Nanobody edits against a tyrosine-type recombinase/integrase

A leucine on one of the target's helices marks this binding site, flanked by loops rich in glycine and polar residues. The target is a tyrosine-type recombinase/integrase, possibly a single domain of it. Every structure and outcome here is computed, and no affinity has been measured.

Target sequence: MTPFTPEQAQVIRSLLTTEKKIRDLALFNVGIDTMLRASDLLTLTMTDVTDHNGDVVNEINIRQKKTNKGHLVALSPETRDSLANWILHSGKNSDDYLWTSIGNRKTRPHLTREQYANLVKQWAYLARLDPKRHSTHSMRRTKSAVIYDKTQNLAACQQLLGHKSIGSTALYLGVDQRKALDLAKRIKI

Starting nanobody: QVQLVESGGGLVQPGGSLRLSCAASGFTLSSKIMGWFRQDPGKEREFVAALSKSTSYSAYADSVKGRFTISRDNAKNTLYLQMNNPKPEDTAVYYCARGDSYLGAKKAERYDYWGQGTQVTVSS

The two are predicted to dock like this:
Amino acid sequence: MTPFTPEQAQVIRSLLTTEKKIRDLALFNVGIDTMLRASDLLTLTMTDVTDHNGDVVNEINIRQKKTNKGHLVALSPETRDSLANWILHSGKNSDDYLWTSIGNRKTRPHLTREQYANLVKQWAYLARLDPKRHSTHSMRRTKSAVIYDKTQNLAACQQLLGHKSIGSTALYLGVDQRKALDLAKRIKI
Amino acid sequence: QVQLVESGGGLVQPGGSLRLSCAASGFTLSSKIMGWFRQDPGKEREFVAALSKSTSYSAYADSVKGRFTISRDNAKNTLYLQMNNPKPEDTAVYYCARGDSYLGAKKAERYDYWGQGTQVTVSS
């Protein structure tokens, strides 16, 4: 599945802002920044995202559902702002899941993986992209691909993506033998 | 000490406008979640509007959305509620309130300081 480019992500943010999609903007921003799997993103609670004063945190500490491993992820100032707006708008309290449907939150605990995947396709469509090329993994790959391209630091990407093995991260980011061979040809002793 | 003093209430005709003020002292208004609530006799306090801490994000009850605007003037340490196109159903005592937390910002019990209220009456 194709990641969004930084320019495409900004188009999506602008469209969500203009259409006053407060939840969707916050969900998009948190999904991009945290690079979390859908199962971990969609089950975030208010306890996960607020500190003892009820302010939005700058780092989220969670236990990953797929790996049962502790995982620390970061939020940018802009993401924290959009998240605070959603929390205020929705009237969330300490017992709530963060990502809920509009309406009575107690009748539905949180957005489903299918609902989130459909939102990603809708956002791609609004930005004039092919919805079939984008998934919840596009959300995870957007920031991690840029971090890898800028730093070539696969170990950092492994930590940010919460992967157990470096091989999983290499496969996820499309690191392959051909790229390694190309480097070997360029660099001479 | 924390004080909240509402003013600007009174009688207004339907379709008119009225601006409520809440002068805050003892704290910096932009450091807190601020809200407007209203109450009819014999009823519970009803959420009207809330304003985020340092940014100007706002939330409204559905019944007032598009008609009322919450704002603040940080230089005067004053919170406002602009009430445009009021309806007879908007008749109530209006309270300014302060909370610390984004959690439950539409719930009155999440606010720790309250003004004494100002009466707004919309003629029928």

Numbering is sequential along each chain, without an antibody scheme. The nanobody's CDR2 meets the target helix carrying that leucine, L88, while CDR3 reaches the loops around target G54 and K92. All edits are in the binder, and each step is compared with the parent sequence, the best design so far.

1. What follows from Y57D/L103F? In CDR2, Y57 rests against target D81 and N85; in CDR3, L103 fills a patch formed by target M46, T50, G54, N93 and S94. Result: predicted affinity falls steeply, and no reliable complex emerges. Phenylalanine may be too bulky for the patch, though the edits cannot be separated.

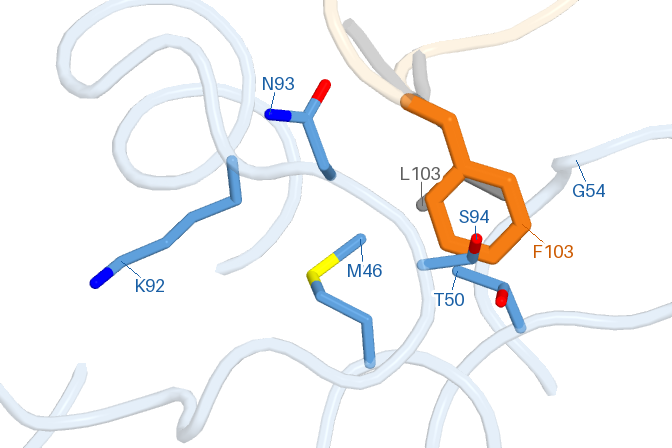
L103F beside target M46, T50 and G54, with old side chains gray, new ones orange and target residues blue in all close-ups. In every panel, a dashed line is a polar contact in that particular model; some don't hold up in repeat predictions, and the text doesn't count them.

2. How does L103P/R110K fare? L103 occupies that same patch, while R110 in CDR3 has no lasting target contact. Result: the variant ranks better and becomes the parent sequence. P103 keeps target M46, T50, G54 and S94 but releases N93, binder Y102 leaves target L88, and K110 stays free. Proline may stiffen the loop while still offering a nonpolar surface.

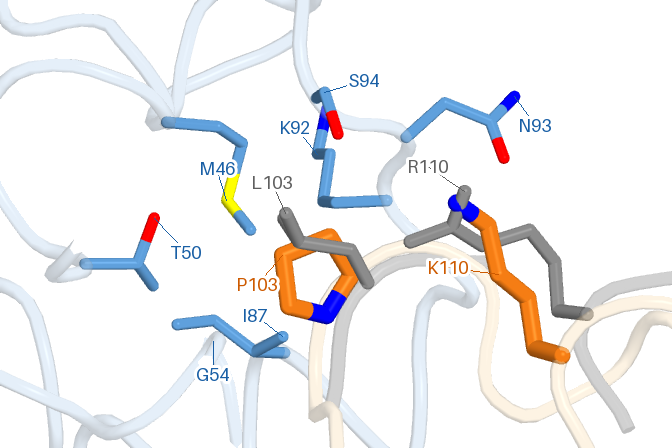
L103P/R110K with target M46, T50, G54 and S94.

3. What does Y57D/D100R do? Y57 lies against target D81 and N85, and D100 in CDR3 grazes target N53 and D55. Result: this is a poorer predicted binder. D57 keeps only N85, R100 brushes N53, and binder S101 gains contact with target G54. Losing the ring's contact with D81 could contribute, but neither edit is isolated.

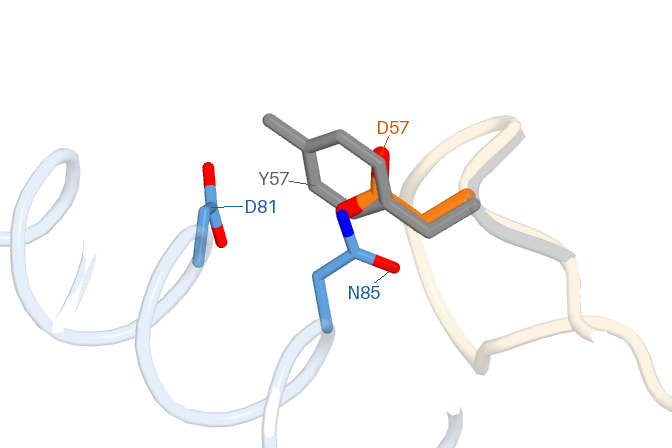
Y57D with target D81 and N85.

4. What about S58Y/D100Y/S101D? All three old residues touch lightly: S58 at target L88, D100 at target N53 and D55, and S101 at N53 and G54. Result: the design ranks far worse, with no dependable placement. Two added rings may crowd the interface, or the relocated acid may repel target D55.

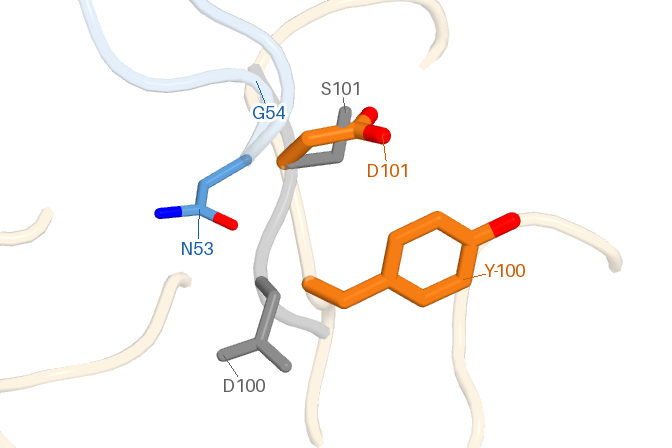
S101D and D100Y near target N53 and G54.

5. What happens with S52L/Y57W in CDR2? S52 skims target L88, and Y57 covers target D81 and N85. Result: the pair is expected to reduce affinity greatly. The binding geometry becomes uncertain, perhaps because two enlarged side chains cannot fit together against the helix.

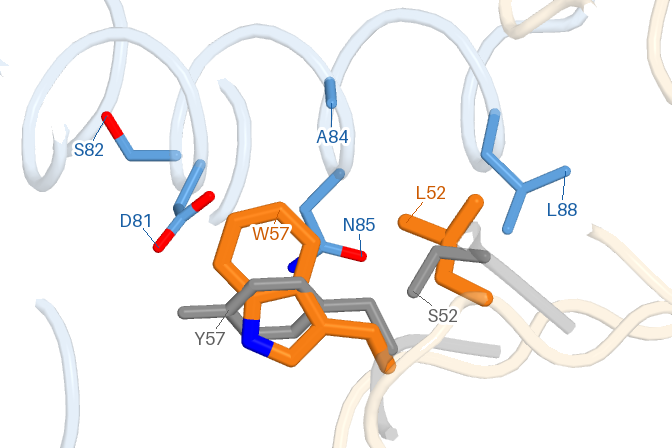
Y57W and S52L along target D81, A84, N85 and L88.

6. Where does Y57N/S58N/S101N lead? Y57 meets target D81 and N85, S58 brushes target L88, and S101 brushes target N53 and G54. Result: predicted affinity falls sharply. Without a trustworthy pose, contacts cannot explain the loss, although amides are generally costly to bury without hydrogen-bond partners.

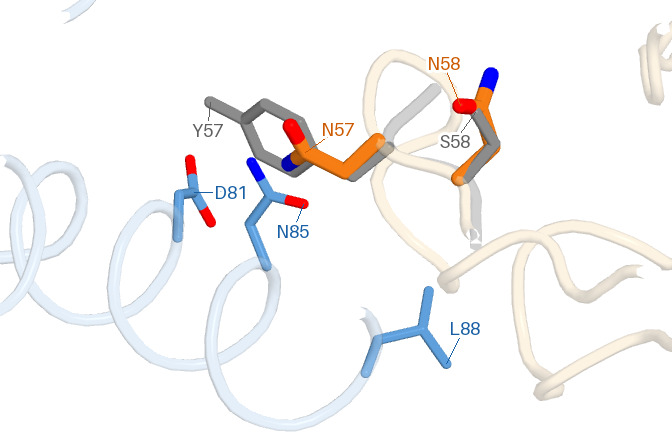
Y57N and S58N laid onto the earlier design's pose, near target D81, N85 and L88.

7. How does CDR3 take D100T/Y102F/P103I? D100 grazes target N53 and D55. Y102 touches target A84 and hydrogen-bonds to G54, backbone to backbone, while P103 contacts target M46, T50, G54 and S94. Result: it ranks much lower. T100 grazes only N53, F102 contacts target V56, A84 and I87 without the backbone bond, and I103 trades G54 for N93. The added hydrophobic contact apparently cannot compensate for slipping off G54.

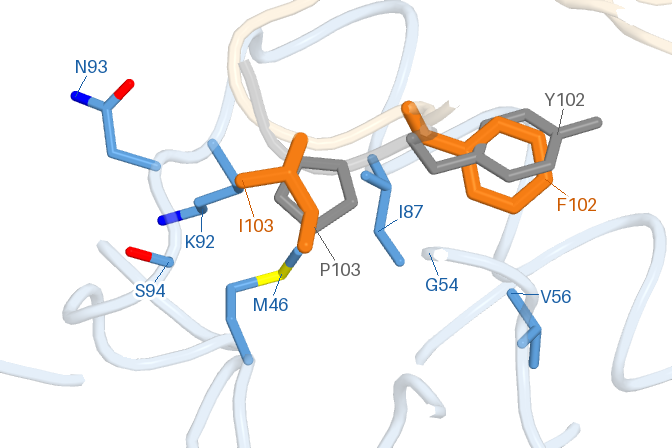
P103I and Y102F with target M46, G54, V56 and I87.

8. What comes of S52A/Y57D/S101G? S52 skims target L88, Y57 rests on target D81 and N85, and S101 skims target N53 and G54. Result: predicted affinity rises, and all three edits are carried forward. A52 and G101 keep their light contacts, D57 holds only N85, binder Y102 regains L88, and binder K107 reaches target N93. Smaller side chains may let the loops settle closer. Y57D also appears in two losing variants, so its effect may depend on its companions.

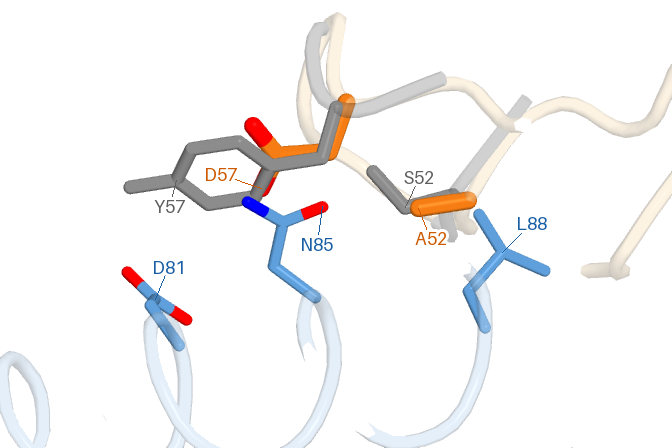
Y57D and S52A with target D81, N85 and L88.

9. What is the effect of S58W/P103K/K110G? S58 grazes target N85 and L88, P103 sits against target M46, T50 and G54, and K110 has no steady partner. Result: this is a far poorer predicted binder. W58 adds only a faint touch on target H89, G110 is unengaged, and binder K107 slips from target N93. K103 contacts target G54 and S94 but abandons M46 and T50, suggesting that a charged side chain suits this patch poorly.

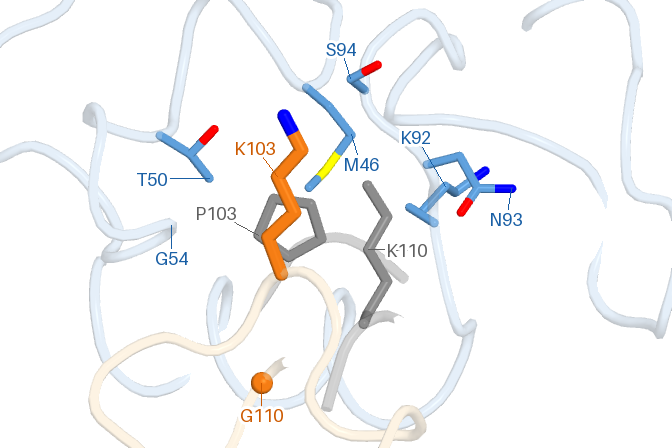
P103K/K110G with target M46, T50, G54 and S94.

10. And A52H/K107R? A52 lightly touches target L88, while K107 in CDR3 lies against target N93 and hydrogen-bonds to it. Result: the variant ranks worse. H52 contacts target A84 and N85, binder Y102 loses L88, and R107 stays against N93 without the bond. Histidine may displace the tyrosine, though the lost bond could also matter.

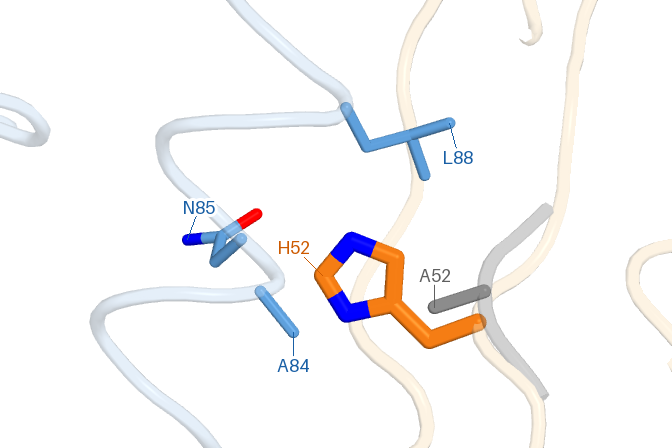
A52H with target A84, N85 and L88.

11. How does A59F/P103F compare? A59 in CDR2 rests on target L88, and P103 on target M46, T50 and G54. Result: predicted affinity falls a long way, and no convincing complex forms. Both positions already sit against the target, so rings may not fit. Phenylalanine at 103 fares as in step 1, again with a companion edit.

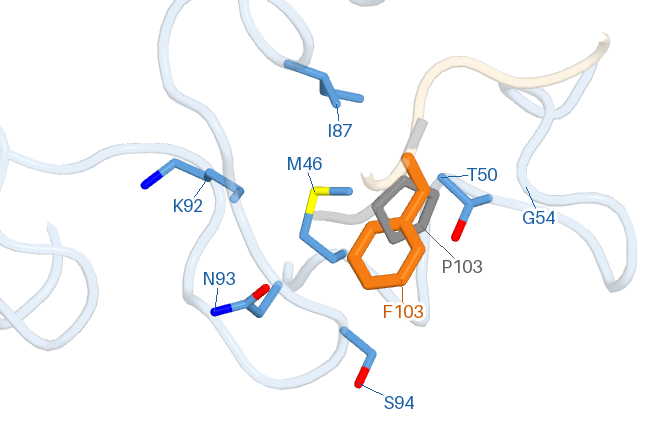
P103F with target M46, T50, G54 and I87.

12. What does S58A/D100R bring? S58 brushes target N85 and L88, and D100 brushes target N53. Result: the pair is expected to enhance affinity and enters the parent sequence. Both light contacts persist, binder A50 gains target L88, and binder K107 no longer lies against target N93. Alanine may suit the leucine's surroundings, and arginine the nearby target D55, but R100 forms no salt bridge and D100R also appears in step 3's loss.

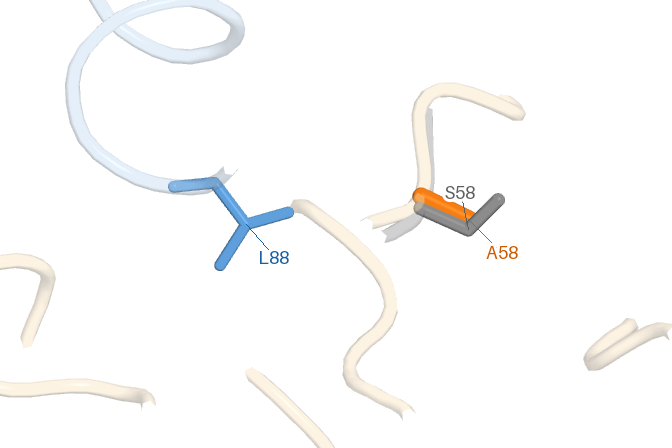
S58A beside target L88.

13. What follows from D57Q/Y102K/P103R? D57 touches target N85. Y102 bonds to the target G54 backbone and covers A84 and L88, while P103 meets target M46, T50 and G54. Result: the design ranks far lower, and its position on the target is unresolved. Placing two positive charges against largely nonpolar surfaces is a plausible cause.

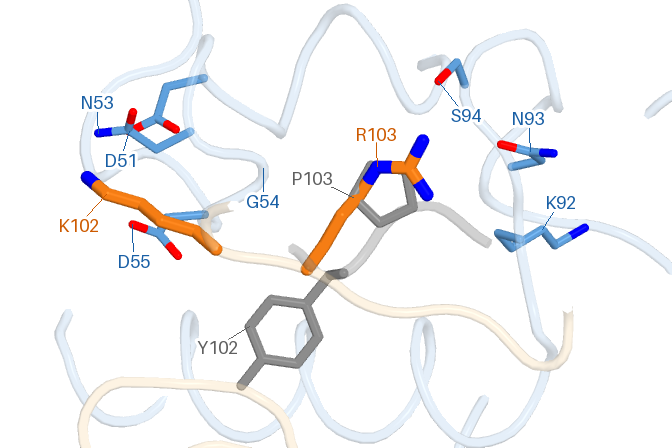
P103R and Y102K laid onto the earlier design's pose, near target N53, G54, D55 and K92.

14. What if R100D/P103L restores two starting residues? R100 grazes target N53, and P103 contacts target M46, T50 and G54. Result: predicted affinity falls. D100 grazes N53 and D55. L103 loses T50 but adds target K92, N93, S94 and a backbone bond to G54. Binder G101 and K107 gain hydrogen bonds to N53 and N93 respectively, while binder A50 leaves target L88. The richer contacts do not explain the decline; losing proline's rigidity might.

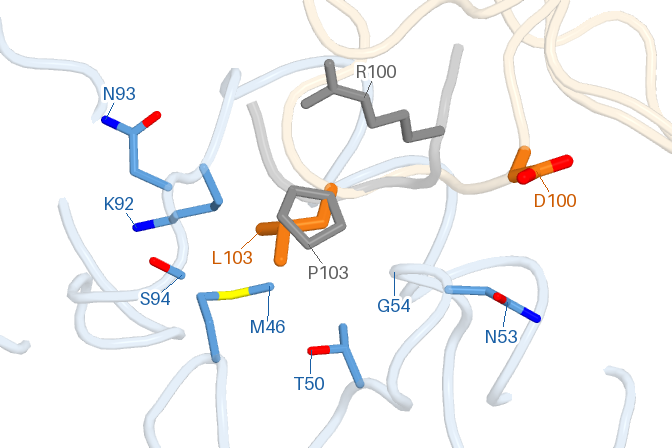
P103L and R100D with target M46, T50, N53 and G54.

15. How does T55S/K110E fare? Binder T55 in CDR2 skims target D81, and K110 skims target N93 and S94. Result: it ranks about the same, and the parent sequence stays. Neither new residue holds a steady contact, and binder A50 leaves target L88. Both positions appear peripheral, tolerating even a charge reversal at 110.

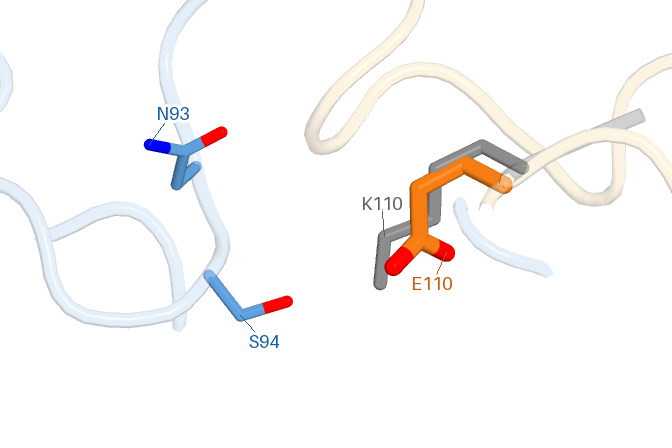
K110E with target N93 and S94.

16. What does D57A/G104N do? D57 touches target N85, and G104 in CDR3 shares a backbone hydrogen bond with target K92. Result: the edits are expected to reduce affinity. A57 keeps N85, and binder T55 settles against target D81. N104 retains the K92 bond and adds hydrogen bonds to target N93 and S94. These gains leave the loss unexplained, though glycine may better accommodate the loop's shape.

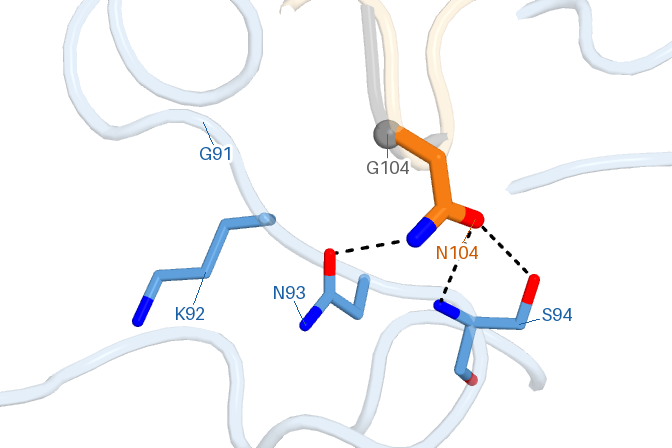
G104N with target G91, K92, N93 and S94.

The best design comes from step 12 and carries S52A/Y57D/S58A/D100R/S101G/L103P/R110K. It ranks far better than the start, with a confidently predicted interface.

Final nanobody: QVQLVESGGGLVQPGGSLRLSCAASGFTLSSKIMGWFRQDPGKEREFVAALAKSTSDAAYADSVKGRFTISRDNAKNTLYLQMNNPKPEDTAVYYCARGRGYPGAKKAEKYDYWGQGTQVTVSS

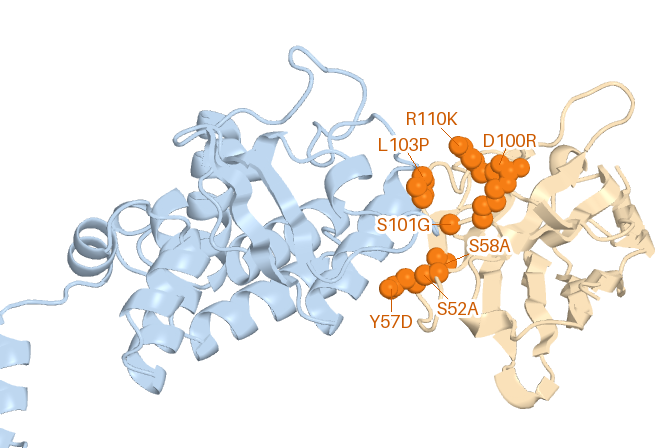
The whole final complex, with the target pale blue, the binder pale orange and side chains that differ from the start as orange spheres.

What does this target want? The predictions favor small CDR2 side chains against its helix: binder A50 and A59 on target L88, alanines at 52 and 58, and D57 beside target N85. Binder K53, never edited, supplies a salt bridge to target D55.

In CDR3, they favor Y102 across target A84 and L88 with its backbone bonded to G54, followed by a compact, nonpolar P103 against target M46, T50 and G54. Binder G104 pairs with the target K92 backbone, and the unedited K106 bonds to the target H89 backbone and rests on G91. Binder positions 55 and 110 seem permissive.

Because edits always come in groups, the cautions are inferences: avoid bulk at binder 52, 58 and 59, rings at 103, and positive charge at 102 or 103. Extra hydrogen bonds alone do not ensure higher predicted affinity.